Scientist: The antibody Fv covers a patch of helices, short strands and an acidic N-terminal loop on a DUF7344 domain-containing protein from Haloarculaceae.

The target is: MERDDEGLTEDRIFTLLSMGRRRELLRAVDRLGGEATVGDVTNEIVTGEHGTDAGARARKTVYVSLHQTHLPRLVESGALVHDVHEKTVHLTERGDVLLAYLRFDPTAERAGLLSRVLRPGGRNRAK

The starting Fv is: VH: EVQLQQSGTVLARPGTSVKMSCKASGYRFRVYSMHWVKQRPGQGLEWIGSIFTYNGGTNYKQKFKGKAKLTAVTSASTAYMEVNSLTNEDSAVYYCTRSQRGSSLAYWGQGTLVTVSA VL: DIQMTQTTSSLSASLGDRVTIGCRASQDVKFFLNWYQQKPDGAVRLLIYYIDNLQSGVPSRFSGSGSGTHFSLTISNLEQEDIGTYFCHQALSGLQTFGSGTKLEIK

Backbone model:
Amino acid sequence: MERDDEGLTEDRIFTLLSMGRRRELLRAVDRLGGEATVGDVTNEIVTGEHGTDAGARARKTVYVSLHQTHLPRLVESGALVHDVHEKTVHLTERGDVLLAYLRFDPTAERAGLLSRVLRPGGRNRAK
Amino acid sequence: EVQLQQSGTVLARPGTSVKMSCKASGYRFRVYSMHWVKQRPGQGLEWIGSIFTYNGGTNYKQKFKGKAKLTAVTSASTAYMEVNSLTNEDSAVYYCTRSQRGSSLAYWGQGTLVTVSA
Amino acid sequence: DIQMTQTTSSLSASLGDRVTIGCRASQDVKFFLNWYQQKPDGAVRLLIYYIDNLQSGVPSRFSGSGSGTHFSLTISNLEQEDIGTYFCHQALSGLQTFGSGTKLEIK
């Protein structure tokens, strides 16, 4: 390949945005000013979902999901930078592009809707 | 305050190379890409390429592949561009610029004038 | 490659005028359309990002509009400091393109 790095393709963008938790993670970092601890991001997400009355289990569930799954995917893509020593995450130019899709492209929310439609319904529960 | 300070004017002969610098301050250097833009006398702005400073990845406009080389030294918060095999067509002002939202180029260096004369 | 066309290469207008500068993209650039001002001394600043969002510190007399392939920058109540050249810019993909520029002079 003659080019070194072309950035995120649209297919990759919609794949990254297909999971509600990743969308919430991006939005939380943005609301916190583009730089935040993973703990603060967790609290921001939990407060948005459950209000200030969320229990320790809700916080732990969100924290583990971010740490083990969604943060690594966003870091690998270049949307976030994770400083493991300061335990902070930082929004990048690529992260801003993902957020712009969420704000300005109605199909970005449809990626999340397609994920929900594919969940098991009343038929073929074993699938 | 975000500031981009570029290296000084270069007078060069055809066939040589020039390496110019862009020292950044006022932000986390690894978080944002650095872009480079060329402007020939009396002409418009031409995007050359970018470097993602957090991982060193580069992207170039096709005509500048092999002509321009973008690098960065994170510990010095400095981006570099080298232009090789200089010709009269390389006489221009070269800007470094940092992206913001939507790949918008929010912060600009003062430019480095390169003059190539035979 | 996405081509950005600014058909008007120069404009001359009076103080207080409303000026509109156009830009056309060869393909749909979605919302990745920005506007820049270059002062006569060469200094460049971002005016508008995402079609119509005003950059911090830019006077509210600047505004952007458009969608898809047709975009405009409008300057209301033209002032002496608005002398310069105005560029549109697309950043939809990793390969970016500027328009050729529209030089604004004040009489």
């Amino acid at each position: 390949m003659e080019r070194d790095d072309e950035g995120l393709t649209e297919d990759r963008i919609f794949t990254l945005l297909s999971m509600g938790r990743r969308r919430e993670l991006l939005r939380a970092v943005d609301r916190l000013g583009g730089e935040a601890t993973v703990g603060d991001v967790t609290n921001e997400i939990v407060t948005g979902e459950h209000g200030t009355d969320a229990g320790a289990r809700a916080r732990k569930t969100v924290y583990v999901s971010l740490h083990q799954t969604h943060l690594p995917r966003l870091v690998e893509s270049g949307a976030l930078v994770h400083d493991v020593h300061e335990k902070t995450v930082h929004l990048t130019e690529r992260g801003d592009v993902l957020l712009a899709y969420l704000r300005f492209d109605p199909t970005a929310e449809r990626a999340g809707l397609l994920s929900r439609v594919l969940r098991p319904g009343g038929r073929n529960r074993a699938k | 305050e975000v500031q981009l300070q570029q290296s000084g004017t270069v007078l060069a002969r055809p066939g040589t190379s020039v390496k110019m610098s862009c020292k950044a301050s006022g932000y986390r250097f690894r978080v944002y890409s650095m872009h480079w833009v060329k402007q020939r006398p009396g002409q418009g702005l031409e995007w050359i390429g970018s470097i993602f400073t957090y991982n060193g990845g580069t992207n170039y406009k096709q005509k500048f592949k092999g002509k321009a080389k973008l690098t960065a030294v994170t510990s010095a918060s400095t981006a570099y561009m080298e232009v090789n095999s200089l010709t009269n067509e390389d006489s221009a002002v070269y800007y470094c610029t940092r992206s913001q939202r939507g790949s918008s180029l929010a912060y600009w260096g003062q430019g480095t004038l390169v003059t190539v004369s035979a | 490659d996405i081509q950005m066309t600014q058909t008007t290469s120069s404009l001359s207008a009076s103080l207080g005028d409303r000026v509109t500068i156009g830009c056309r993209a060869s393909q749909d650039v979605k919302f990745f359309l920005n506007w820049y001002q270059q002062k006569p001394d060469g200094a460049v600043r971002l005016l508008i990002y995402y079609i119509d969002n005003l950059q911090s510190g830019v006077p509210s007399r600047f505004s952007g509009s458009g969608s898809g392939t047709h975009f405009s920058l409008t300057i209301s109540n033209l002032e002496q400091e608005d002398i310069g050249t105005y560029f549109c810019h697309q950043a939809l993909s990793g390969l970016q393109t500027f328009g050729s520029g529209t030089k604004l002079e004040i009489k």

Colleague: All structures and outcomes here are computed predictions, not measurements of binding. H: and L: mark the heavy and light chains, each numbered sequentially; unprefixed residues are the target's.

Scientist: The first design combines H:S33I, H:F52G, L:F32I and L:L92F. What do the original residues touch?

Colleague: H:Ser33 hydrogen-bonds to Glu93, H:Phe52 rests on Arg94, L:Phe32 covers Val97 and Tyr101, and L:Leu92 grazes Tyr101. The design ranks worse. The binder moves, and although L:Phe92 meets Tyr101, H:Ile33 cannot hydrogen-bond through its side chain, H:Gly52 loses contact and L:Ile32 hardly reaches the helix. Those losses probably outweigh the gain.

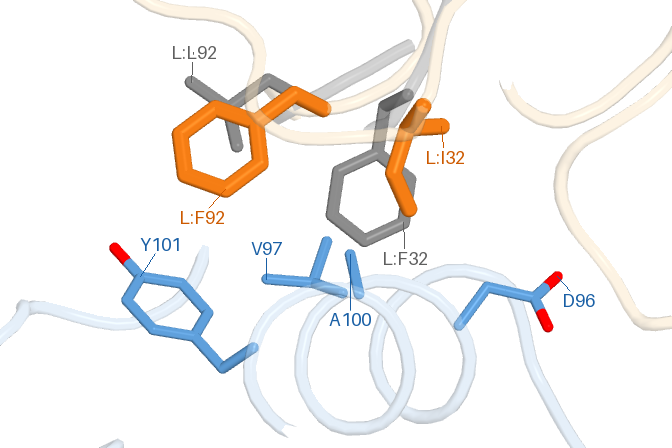
L:F32I and L:L92F near Val97 and Tyr101, with old side chains gray, new ones orange and target residues blue. In every panel, a dashed line is a polar contact in that particular model; the text follows the consensus of the predictions, so the two can differ.

Scientist: What about L:K30S with L:F32L?

Colleague: L:Lys30 forms salt bridges with Glu10 and Asp105, while L:Phe32 lies against Val97 and Tyr101. This pair also ranks worse. In an altered pose, L:Ser30 meets Ala100 and L:Leu32 meets Asp96 and Val97. Losing the charge pairs is a plausible cause, though neither edit is isolated.

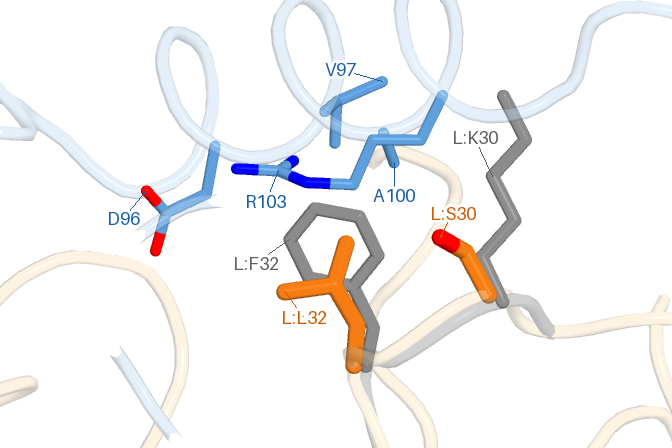
L:K30S and L:F32L beside Asp96, Val97 and Ala100.

Scientist: And H:Q100G alone?

Colleague: H:Gln100, in CDR-H3, only brushes Asp96. The design ranks better and becomes the incumbent. Glycine itself just grazes Glu93, but H:Arg28 gains a salt bridge to Glu86, and H:Thr58 and H:Tyr60 gain hydrogen bonds to Arg3 and Glu2. Removing the side chain may let the binder settle more closely.

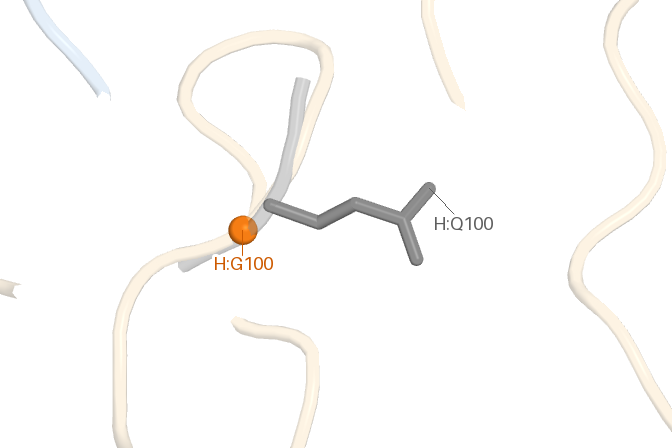
H:Q100G, with no target residue close enough to draw.

Scientist: Suppose we add H:R30N, H:S33A, H:Y54F and L:L92D.

Colleague: H:Arg30 skims Val81, H:Ser33 bonds to Glu93, H:Tyr54 lies on Val75 and Val81, and L:Leu92 skims Tyr101. Against the incumbent, this ranks worse. H:Asn30 still only skims Val81, H:Ala33 gives up the hydrogen bond, H:Phe54 trades Val75 for Gly78, and L:Asp92 finds no partner. The H:Arg28 bridge to Glu35 also goes, so several losses may add up.

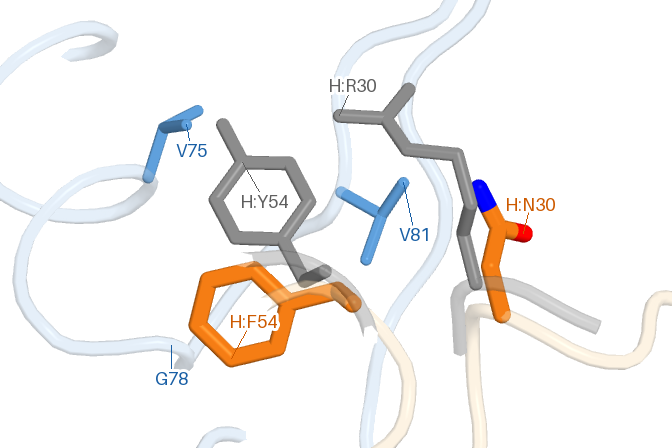
H:Y54F and H:R30N near Val75, Gly78 and Val81.

Scientist: How does H:Y54H with L:F31S fare?

Colleague: Both replace aromatics: H:Tyr54 on Val75 and Val81, and L:Phe31 across Ala100, Tyr101 and Phe104. The result ranks far worse. H:His54 keeps only Val81, L:Ser31 ends up faintly touching Arg119, and the displaced binder loses its bridge to Glu10. Serine is probably too small and polar for that hydrophobic helix face, though the histidine may contribute.

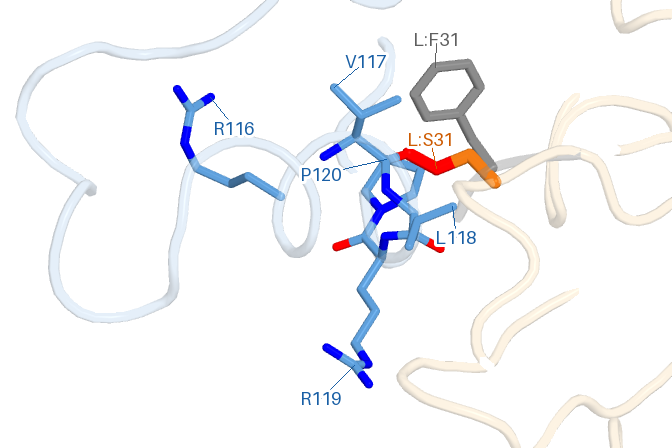
L:F31S beside the target stretch from Arg116 to Pro120.

Scientist: What does L:L95R do?

Colleague: L:Leu95, in CDR-L3, has no lasting contact. The design ranks about the same, so the incumbent stays. Arginine does form salt bridges with Asp4 and Glu6, but charge pairs on a probably flexible, water-exposed tail may be worth little.

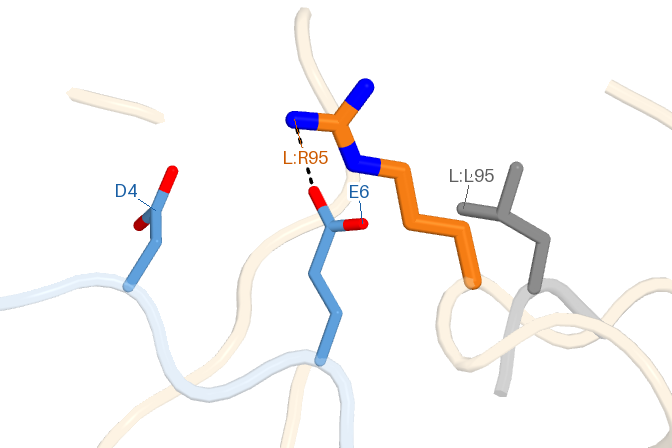
L:L95R with Asp4 and Glu6.

Scientist: Take H:R28K, H:R30M, L:N53Q and L:L92F together.

Colleague: H:Arg28 pairs with Glu35 and Glu86 and leans on His90. H:Arg30 and L:Leu92 graze Val81 and Tyr101 respectively, and L:Asn53 is free. This design ranks better, and all four edits carry forward. H:Lys28 bridges Asp83 and Glu86, H:Met30 settles against Val81 and Asp83, L:Gln53 hydrogen-bonds to Arg103, and L:Phe92 brushes Glu10 and Tyr101. Methionine's nonpolar chain plausibly suits Val81, but no single edit can take the credit.

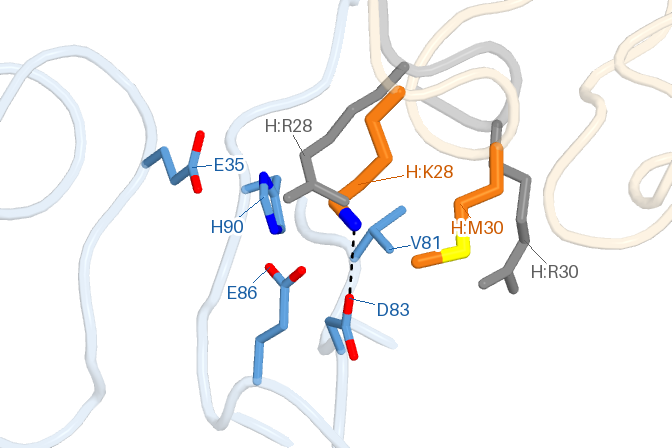
H:R28K and H:R30M among Glu35, Val81, Asp83, Glu86 and His90.

Scientist: What happens with H:G102K and L:Q53F?

Colleague: The H:Gly102 backbone bonds to Asp96, and L:Gln53 to Arg103. The pair ranks worse. H:Lys102 keeps the backbone bond and reaches Asp30, but sits near the like-charged Arg103, while L:Phe53 meets Gly121 and Arg125 instead. The binder repositions, losing contacts at His90 and Thr92. Repulsion and the lost hydrogen bond could both matter.

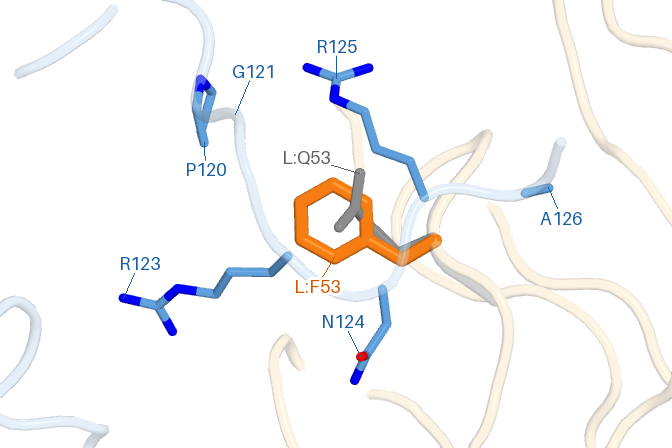
L:Q53F near Gly121, Arg125 and neighboring target residues.

Scientist: Consider H:M30N, H:Y54S, H:G57D and L:F32L.

Colleague: H:Met30 covers Val81 and Asp83, H:Tyr54 covers Val75 and Val81, H:Gly57 is free, and L:Phe32 covers Val97 and Tyr101. It ranks worse than the incumbent. The binder reorients, H:Asp57 pairs with Arg94 and L:Leu32 meets Asp96 and Val97, but H:Asn30 and H:Ser54 scarcely reach Val81. Small polar residues seem to leave that patch poorly covered.

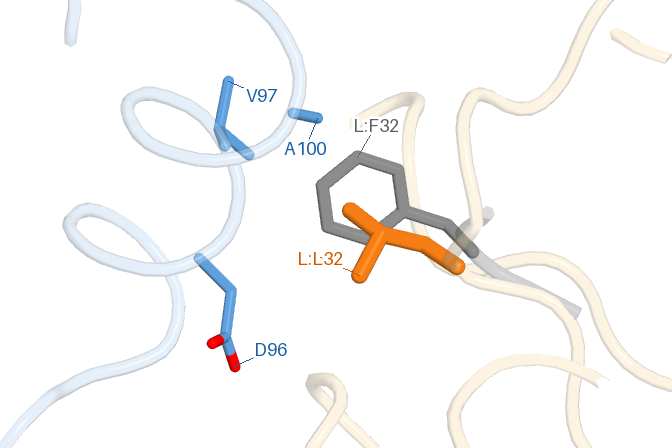
L:F32L next to Asp96, Val97 and Ala100.

Scientist: And H:N59D with L:Y50F?

Colleague: H:Asn59 lightly touches Asp5. L:Tyr50 hydrogen-bonds to both the backbone and side chain of Asp96, and lies against Ala100 and Phe104. The design ranks far worse. L:Phe50 keeps only Ala100, and as the binder moves, salt bridges to Asp30, Glu10 and Asp105 disappear. The missing hydroxyl is a likely cause, but H:Asp59 also puts a negative charge beside Asp5.

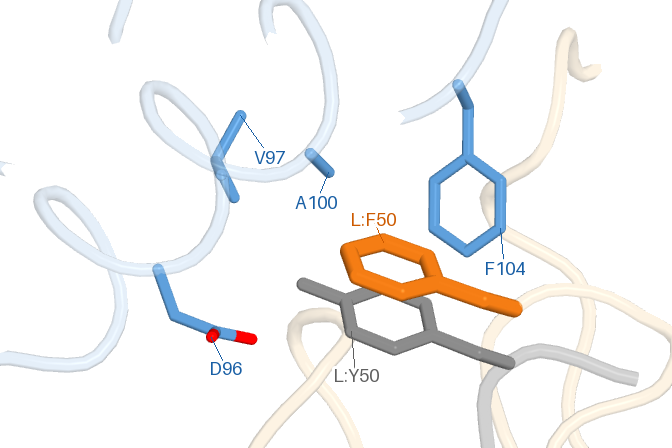
L:Y50F facing Asp96, Val97, Ala100 and Phe104.

Scientist: Does L:D52S change anything?

Colleague: L:Asp52, in CDR-L2, makes no consistent contact. The ranking is essentially unchanged, and the edit is not kept. Serine finds no partner either, so the position seems to lie outside the interface.

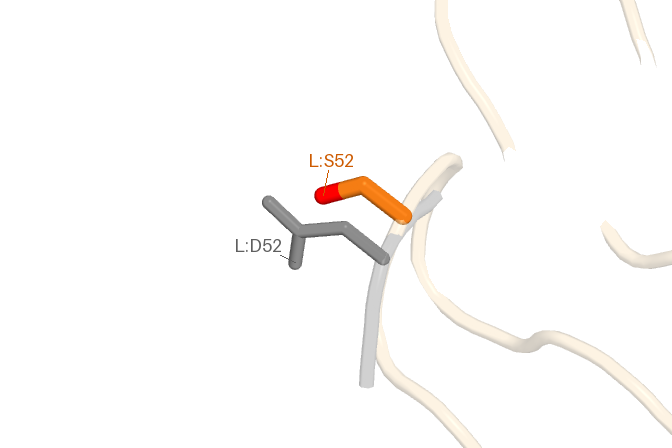
L:D52S, with no target residue near enough to show.

Scientist: How about H:N59Q, H:S103D, L:F92I and L:G94L?

Colleague: H:Asn59 brushes Asp5, H:Ser103 brushes Val97, L:Phe92 brushes Glu10 and Tyr101, and L:Gly94 is free. This one ranks far worse. The prediction cannot place the binder reliably, so contacts offer no explanation. Added negative charge near an acidic surface, or crowding where glycine was, are only guesses.

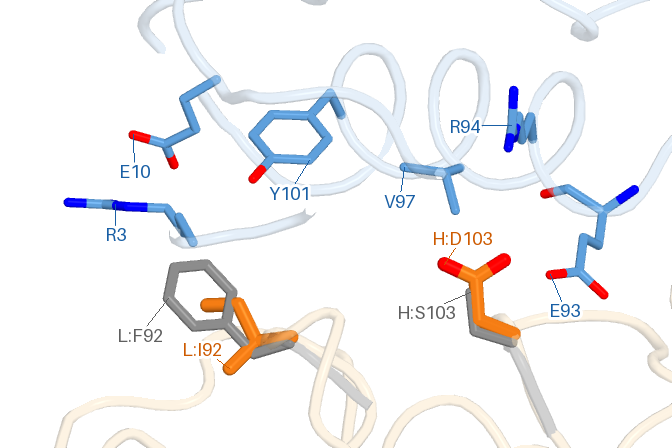
H:S103D and L:F92I overlaid on the incumbent's pose, near Glu10, Glu93, Val97 and Tyr101.

Scientist: What follows from H:S33K, H:T58K, H:G100P and H:R101T?

Colleague: H:Ser33 and H:Gly100 now just graze Glu93, H:Thr58 has no stable contact, and H:Arg101 bridges Asp30 and Asp96. Together they rank far worse. H:Lys33 pairs with Asp5 and H:Lys58 lies along Glu2, Arg3 and Asp5, but H:Thr101 cannot form salt bridges and H:Pro100 touches nothing. The binder slips, losing contacts at Gly78, Val81 and Thr92. Gains on the tail apparently cannot offset a stiffer CDR-H3 without its arginine.

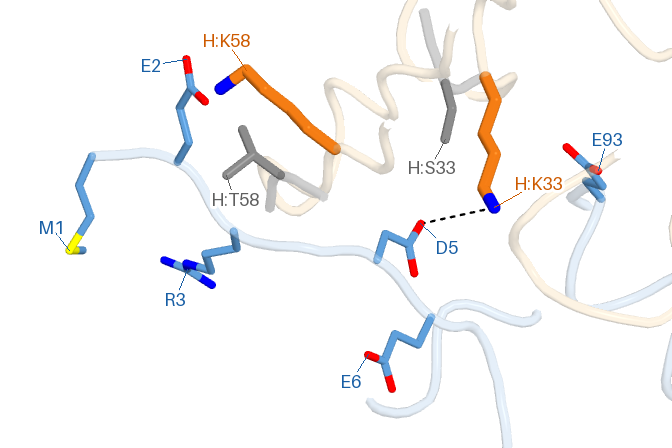
H:T58K and H:S33K with Glu2, Arg3, Asp5 and Glu93.

Scientist: What of H:S99G with L:F32L?

Colleague: H:Ser99 hydrogen-bonds to Glu93, and L:Phe32 sits on Val97 and Tyr101. The pair ranks better and becomes the incumbent. H:Gly99 only grazes Glu93, but H:Ser33 now bonds to it through both backbone and side chain. L:Leu32 keeps Val97, while H:Arg101 loses Asp30. Glycine may make room for Glu93 to meet H:Ser33. L:F32L also appears in two lower-ranked designs, so its own effect is unclear.

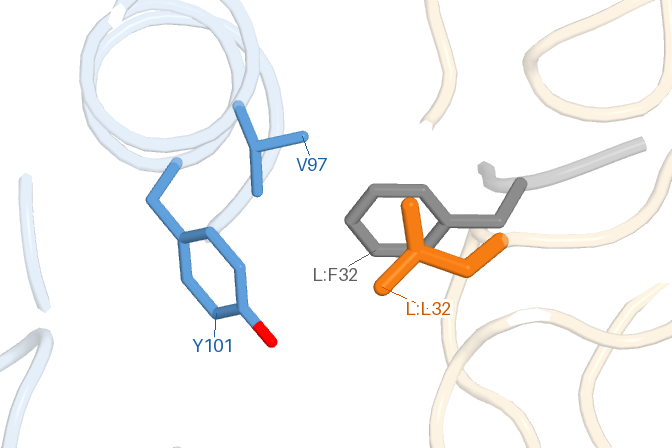
L:F32L beside Val97 and Tyr101.

Scientist: And L:G94S with L:L95R?

Colleague: L:Gly94 is in slight contact with Glu6, and L:Leu95 is free. The design ranks about level with the incumbent, so neither edit stays. L:Ser94 hydrogen-bonds to the Glu6 backbone, and L:Arg95 has no steady partner this time. Again, extra contact with the tail seems to add little.

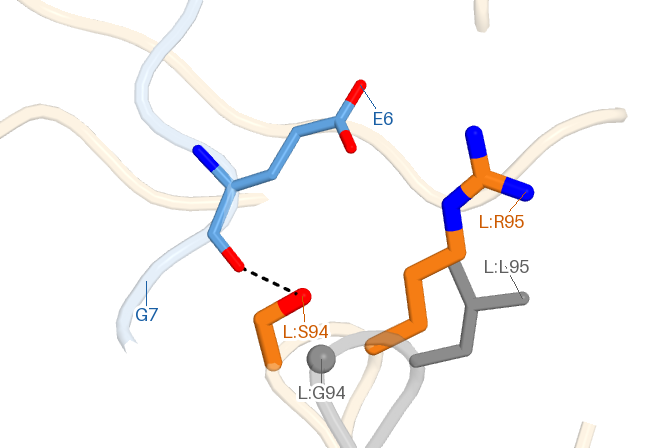
L:G94S and L:L95R near Glu6 and Gly7.

Scientist: Which design is best overall?

Colleague: The one carrying H:R28K, H:R30M, H:S99G, H:Q100G, L:F32L, L:N53Q and L:L92F. It ranks far better than the start, with a confidently predicted interface.

Its sequence is: VH: EVQLQQSGTVLARPGTSVKMSCKASGYKFMVYSMHWVKQRPGQGLEWIGSIFTYNGGTNYKQKFKGKAKLTAVTSASTAYMEVNSLTNEDSAVYYCTRGGRGSSLAYWGQGTLVTVSA VL: DIQMTQTTSSLSASLGDRVTIGCRASQDVKFLLNWYQQKPDGAVRLLIYYIDQLQSGVPSRFSGSGSGTHFSLTISNLEQEDIGTYFCHQAFSGLQTFGSGTKLEIK

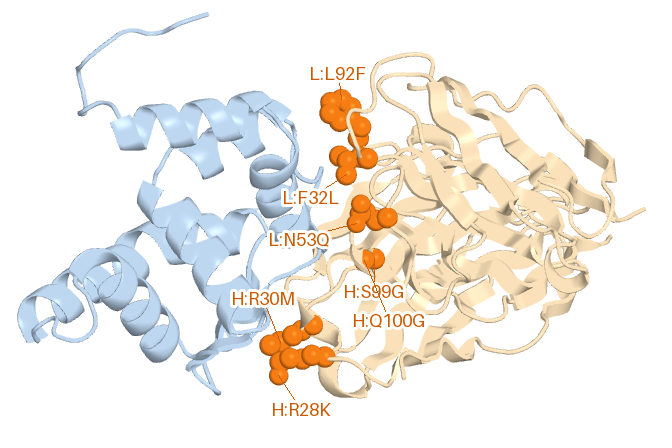
The final complex, with the target pale blue, the binder pale orange and changed side chains as orange spheres.

Scientist: So what does this target want from a binder?

Colleague: The predictions favor two well-covered hydrophobic patches. H:Met30, H:Phe52 and H:Tyr54 surround Val81, with H:Val31 on His90 and Thr92. On the helix, L:Phe31 spans Ala100, Tyr101 and Phe104, while L:Leu32 covers Val97.

Around them, they favor positive side chains facing acids: H:Lys28 at Asp83, H:Arg101 at Asp96 and L:Lys30 at Glu10. Hydroxyls on H:Ser33 and L:Tyr50 supply hydrogen bonds to Glu93 and Asp96, and glycines suit H:99 and H:100.

They disfavor small polar residues on the hydrophobic patches, lost hydroxyls and like charges placed together, although most of that evidence comes from combined edits. Extra contacts with the acidic N-terminal tail bring little predicted benefit.